User: The target is the bacterial epoxyqueuosine reductase QueH.

Target sequence: MKINYDLKMEEILKEVTQSEKKKRLLIHSCCGPCSSSVLEYLKDYFKIDIYYYNPNITFDYEYYARKQEQKDMLKKLNYDMNVIEGIYNPKEDFFEKIKGLENEKEGGKRCYSCYDIRIRETAKKAKEEGYDFFSTVLSISPMKNVNYINEIGEKYSKEYDIPFLFADFKKKNRYLRSVQISKELNMYRQEYCGCVFSKVEKEQRDREKAEKEKQEGKIKND

Starting minibinder sequence: MSQPEVMEILFNQLAEKVGDKDRAYQLLSPHYQAYYKAKAEGKEEEAYRAYQAVVRRHRELMAQ

All structures and the effects of all edits are computed predictions, not measurements.

The first edit is Lys21Leu, in the binder's second helix, where Lys21 forms a salt bridge with target Asp60 and rests against target Tyr64. What is its impact on predicted binding strength?

Expert: Predicted binding strength decreases, and the mutant has no reliable placement on the target. Leucine is uncharged, so losing the pairing with Asp60 is the likely cost. The starting design remains the template, the best design so far, on which each edit is made.

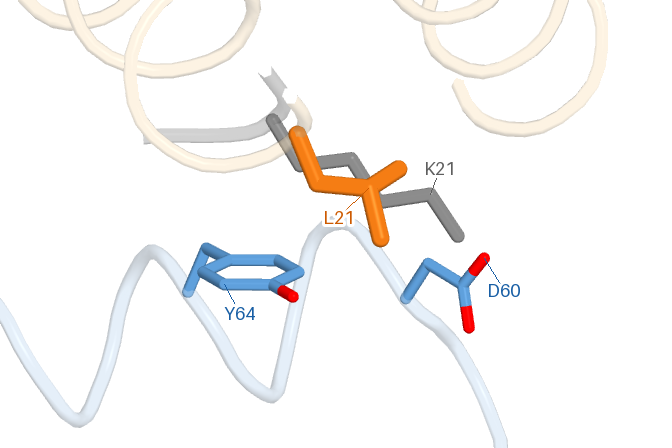
Lys21Leu, with the old side chain in gray, the new one in orange, and target Asp60 and Tyr64 in blue. Throughout, dashed lines are the polar contacts of just the one model drawn; the text goes by what most predictions agree on, which may be fewer bonds.

User: Glu8, in the binder's first helix, touches target Phe59, Asp60 and Tyr61 and hydrogen-bonds to the backbone of the latter two, despite sharing Asp60's charge. Is Glu8Lys better, worse or the same as the template?

Expert: Worse, as modelled, with an uncertain pose. A positive charge might seem suited to Asp60, but lysine's side chain cannot accept hydrogen bonds from the target backbone, which may matter more.

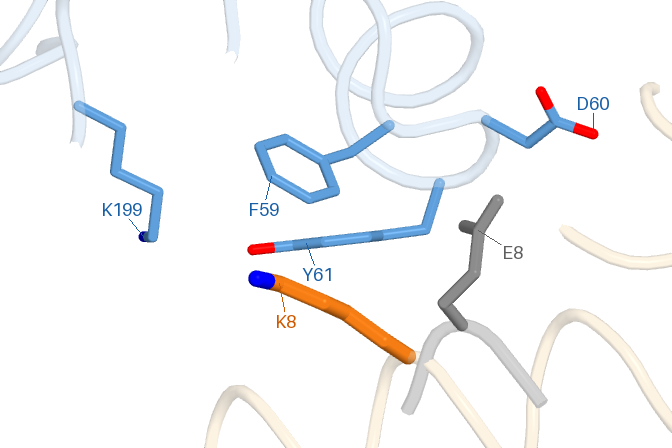
Glu8Lys beside target Phe59, Asp60, Tyr61 and Lys199.

User: Binder Asp22, in the second helix, lies against target Tyr64 and forms a salt bridge with target Lys67, near the target's acidic Glu85. Does Asp22Ser reduce predicted affinity?

Expert: Yes, it reduces predicted affinity, and no dependable pose emerges. Serine would ease any repulsion from Glu85, but giving up the attraction to Lys67 probably outweighs that.

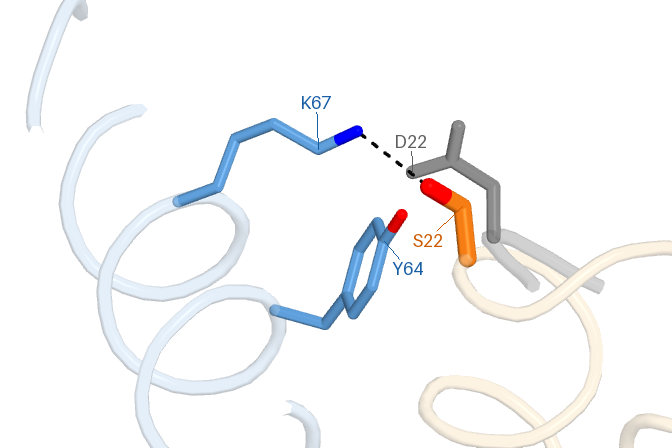
Asp22Ser with target Tyr64 and Lys67.

User: Is Asp22Tyr, at that same position beside target Tyr64 and Lys67, an improvement over the template?

Expert: No, it is a predicted step backward, and its contacts are uncertain. A ring could in principle stack on Tyr64, but small and large neutral residues both fall short, which points to the missing charge.

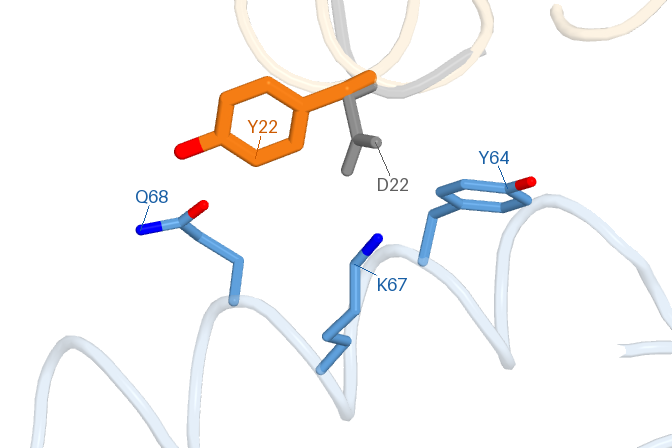
Asp22Tyr laid onto the template's pose, with target Tyr64, Lys67 and Gln68.

User: Evaluate the effect of Glu8Trp, which replaces the binder glutamate lying along target Phe59, Asp60 and Tyr61.

Expert: Computed affinity decreases, and the mutant cannot be placed with confidence. Tryptophan offers more nonpolar surface, but that probably cannot replace glutamate's hydrogen bonds to the backbone.

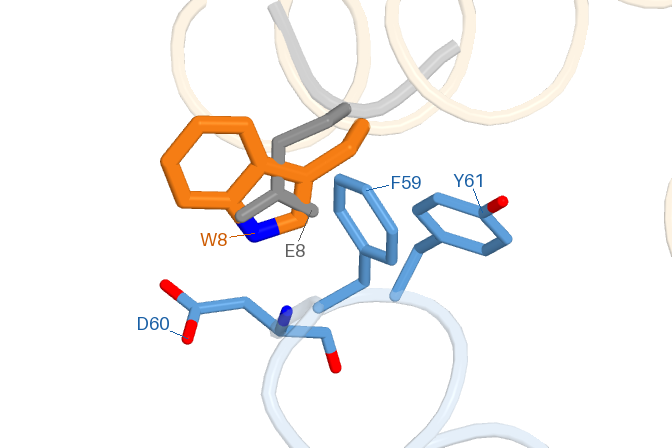
Glu8Trp overlaid on the template's pose, with target Phe59, Asp60 and Tyr61.

User: Binder Gln33, in the second helix, only grazes target Asp72. Identify the impact of Gln33Tyr.

Expert: Predicted binding strength is essentially unaffected, although the mutant's pose is uncertain. Glutamine may have little contact to lose here. The template keeps Gln33.

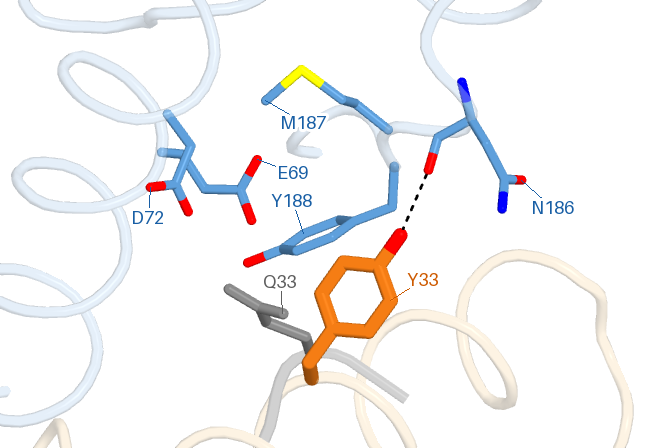
Gln33Tyr with target Glu69, Asp72, Asn186, Met187 and Tyr188.

User: Tyr25, in the binder's second helix, lies across Tyr64, Ala65 and Gln68 of a target helix. How does Tyr25His compare with the template?

Expert: It is predicted to be worse, with no clear binding arrangement. Histidine's smaller, more polar ring probably covers this stretch of helix less well.

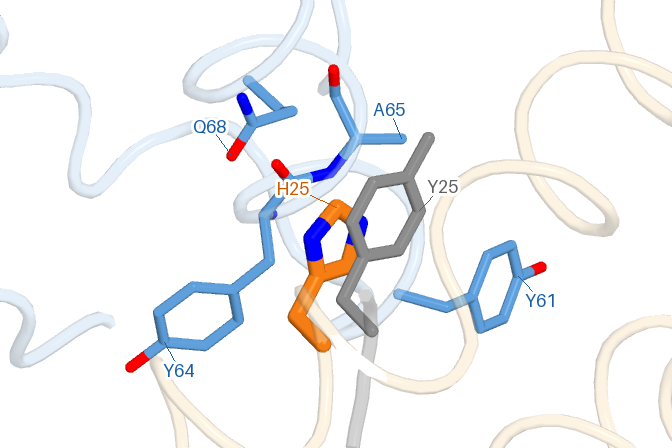
Tyr25His with target Tyr61, Tyr64, Ala65 and Gln68.

User: Does Glu8Phe, at the binder's contact with target Phe59, Asp60 and Tyr61, reduce modelled affinity?

Expert: Yes, modelled affinity falls, and the new contacts are unresolved. As with lysine and tryptophan, the likely shortcoming is a side chain with no oxygen to accept backbone hydrogen bonds.

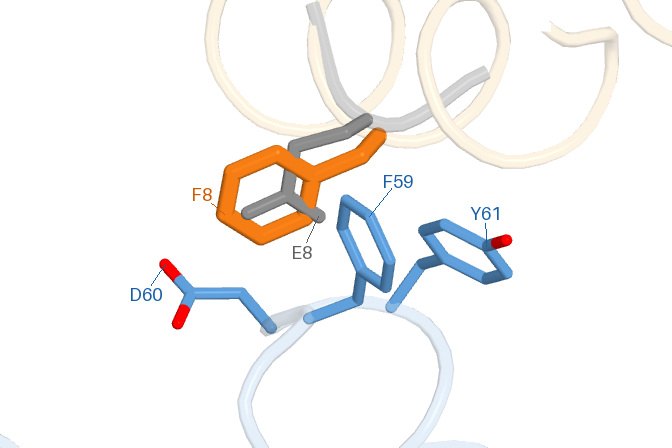
Glu8Phe laid onto the template's pose, with target Phe59, Asp60 and Tyr61.

User: Binder Tyr32, in the second helix, leans on target Tyr61. Is Tyr32Ser an improvement?

Expert: No, the prediction makes it a step backward and gives no trustworthy pose. Serine keeps a hydroxyl but lacks the ring, so it is probably too short to help enclose Tyr61.

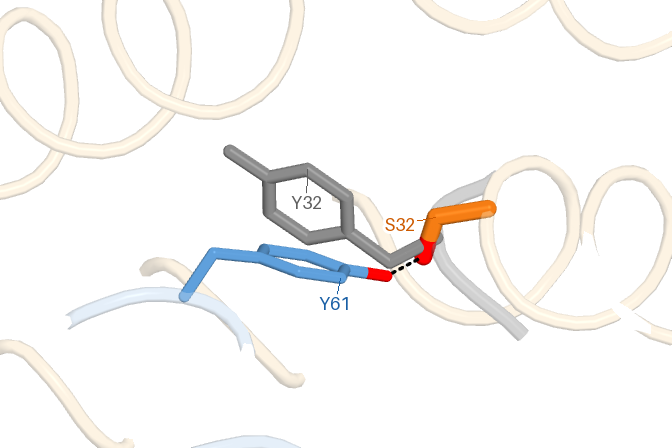
Tyr32Ser beside target Tyr61.

User: Phe11, in the binder's first helix, nestles against target Asp60, Tyr61 and Tyr64. Evaluate Phe11Asn.

Expert: Expected affinity decreases, and the binder's placement is in doubt. A small polar amide is likely a poor substitute for a hydrophobic ring beside these tyrosines.

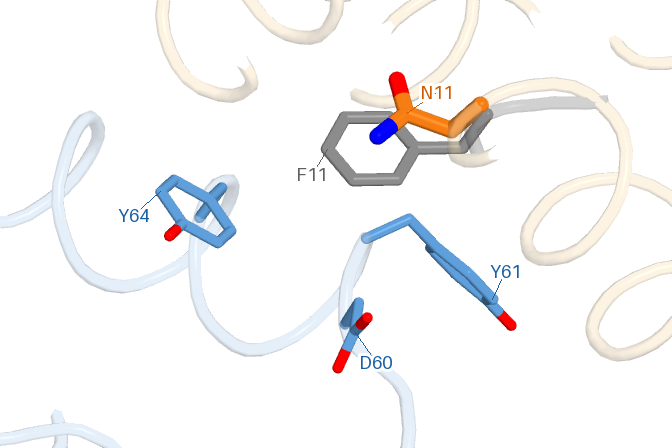
Phe11Asn overlaid on the template's pose, with target Asp60, Tyr61 and Tyr64.

User: Binder Ser29, in the second helix, makes no consistent contact with the target. Identify the impact of Ser29Arg.

Expert: Predicted binding strength increases greatly. Arg29 lies against target Gln68 and forms salt bridges with target Glu69 and Asp72. The likely reason is that its long, positive side chain reaches an acidic patch that serine cannot. Elsewhere, binder Asn12 gains a hydrogen bond to target Asp60, while binder Glu8 loses its bond to the backbone of target Tyr61. This mutant becomes the template.

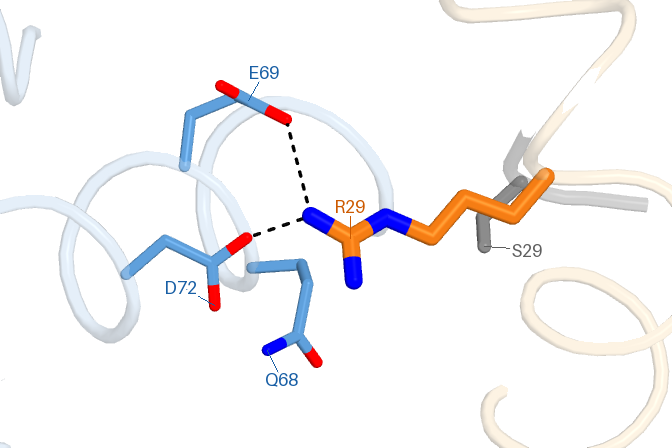
Ser29Arg with target Gln68, Glu69 and Asp72.

User: Binder Met7, in the first helix, touches target Tyr61. Is Met7Leu better, worse or the same as the template?

Expert: Worse, by prediction. Leu7 still touches Tyr61, but binder Asn12 loses its hydrogen bond to target Asp60. Branched leucine may seat the helix differently from flexible methionine, though the contact at position 7 does not itself explain the result.

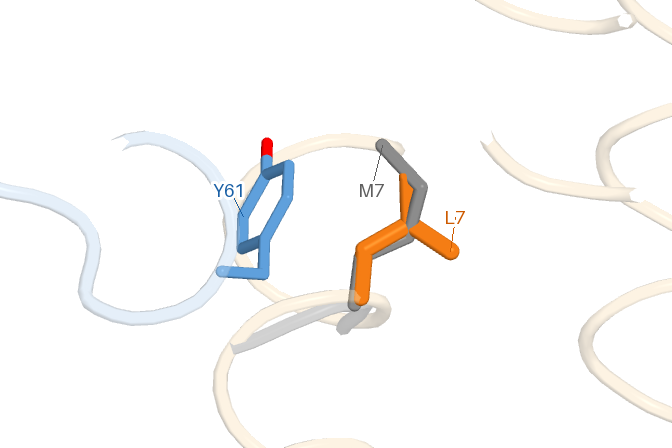
Met7Leu beside target Tyr61.

User: Binder Glu8 still contacts target Phe59, Asp60 and Tyr61, bonding to the backbone of Asp60 close to its negative charge. Does Glu8Gln reduce predicted affinity?

Expert: Yes, predicted affinity drops. Gln8 keeps the backbone bond and the contacts with Phe59 and Asp60, and adds a hydrogen bond to Asp60. The backbone of binder Pro4 also gains one to Tyr61. However, Gln8 no longer rests on Tyr61, and binder Asn12 loses its bond to Asp60. Those losses may outweigh the new bonds and the relief of charge repulsion.

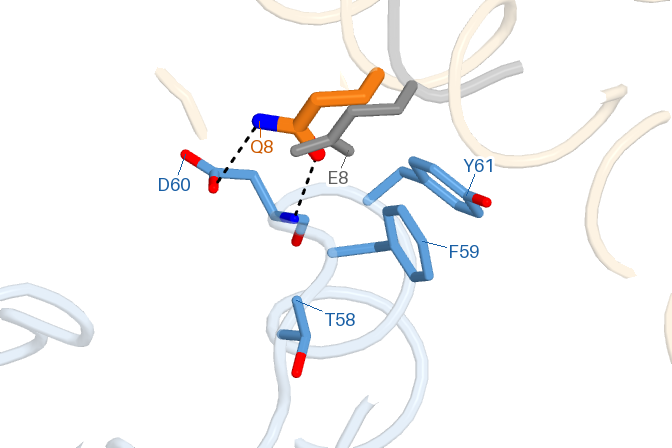
Glu8Gln with target Thr58, Phe59, Asp60 and Tyr61.

User: Phe11Ala changes the binder residue seated against target Asp60, Tyr61 and Tyr64. Is it an improvement?

Expert: No, it is a large predicted step backward, without a reliable pose. Alanine is nonpolar but tiny. Together with Phe11Asn, this suggests that the site needs the ring's hydrophobic bulk.

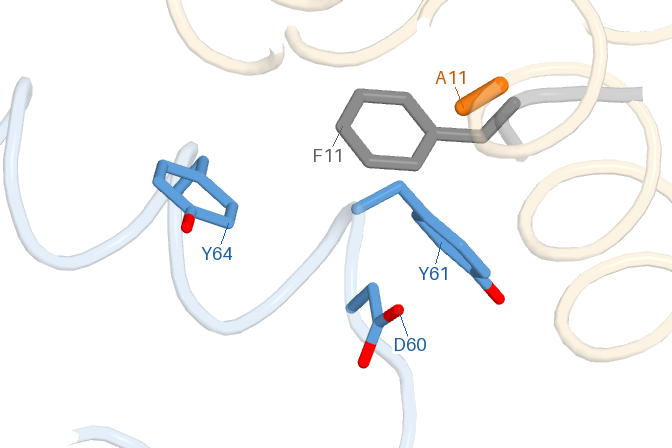
Phe11Ala laid onto the template's pose, with target Asp60, Tyr61 and Tyr64.

User: In the template, Lys37 of the second helix only brushes the target loop residues Asn186 and Tyr188. Evaluate Lys37Val.

Expert: Computed affinity decreases. Val37 retains just a faint contact with Tyr188, and such marginal contacts hardly explain the drop. Valine's branching near the backbone suits helices poorly, which may contribute.

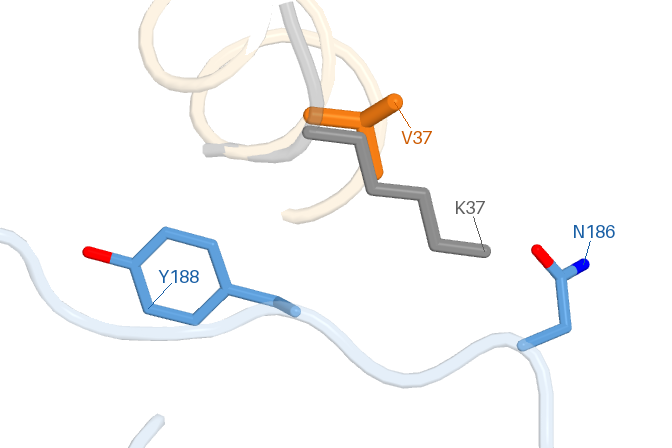
Lys37Val with target Asn186 and Tyr188.

User: Binder Asp22 still rests on target Tyr64 and pairs with target Lys67, near target Glu85. Identify the impact of Asp22Glu.

Expert: Predicted binding strength increases. Glu22 has the same partners and remains near Glu85, while the backbone of binder Pro4 gains a hydrogen bond to target Tyr61. Unlike serine and tyrosine, glutamate preserves the charge. Its extra length may allow a more comfortable salt bridge, though the contacts do not establish that. This mutant becomes the template.

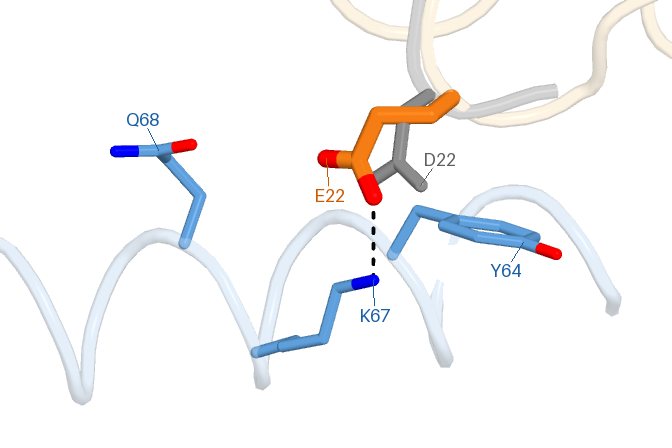
Asp22Glu with target Tyr64, Lys67 and Gln68.

User: Binder Gln26, in the second helix, hydrogen-bonds to target Gln68. Is Gln26Ser better, worse or the same?

Expert: Far worse, as modelled. Ser26 has no lasting contact with the target, probably because it is too short to reach Gln68. Binder Asn12 also loses its bond to target Asp60, and a new salt bridge between binder Glu22 and target Lys71 evidently does not compensate. The template keeps Gln26.

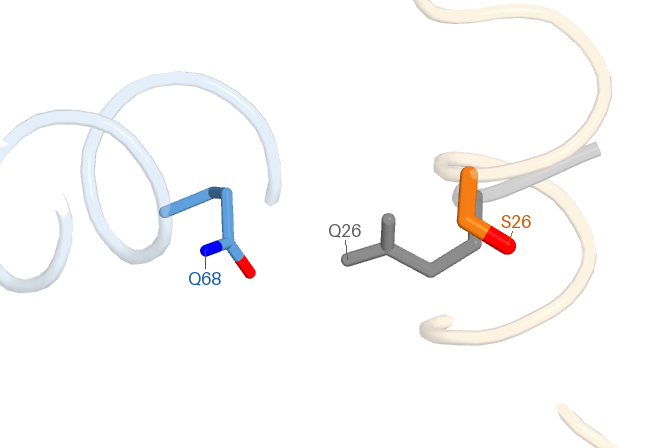
Gln26Ser beside target Gln68.

User: Which design ranks highest overall?

Expert: The one carrying Ser29Arg and Asp22Glu. It is predicted to bind far better than the starting design, with a confidently modelled interface.

Its sequence: MSQPEVMEILFNQLAEKVGDKERAYQLLRPHYQAYYKAKAEGKEEEAYRAYQAVVRRHRELMAQ

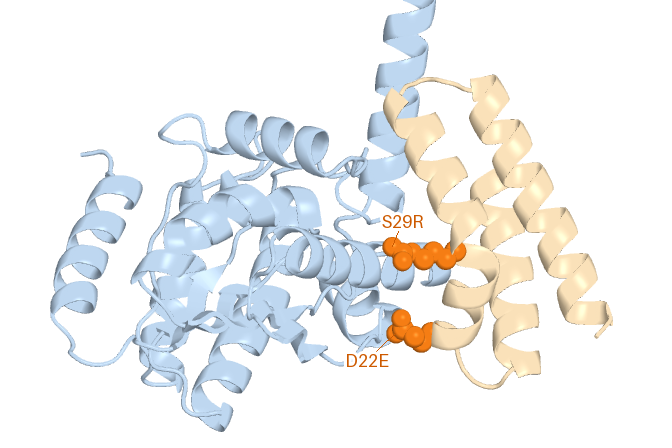
The whole final complex, with the target in pale blue, the binder in pale orange, and binder Glu22 and Arg29 as orange spheres.

User: What does this target want from a binder?

Expert: The predictions favor large hydrophobic side chains around target Tyr61 and Tyr64, supplied by binder Met7, Phe11, Tyr25 and Tyr32. Binder Pro4 and Tyr36 also contact this region, though no mutant tests them.

Around that core, they favor long polar side chains matched to the target. Binder Lys21 pairs with target Asp60, binder Glu22 with target Lys67, and binder Gln26 with target Gln68. Binder Arg29, which brings the largest predicted gain, reaches target Glu69 and Asp72. At binder position 8, glutamate bonded to the target backbone outranks every replacement tried, despite the like charge nearby.

The predictions argue against shrinking the aromatic residues or Gln26, neutralizing positions 8, 21 or 22, and placing leucine at 7 or valine at 37. They favor keeping the aromatic core intact while extending complementary charges toward the target residues at its edge.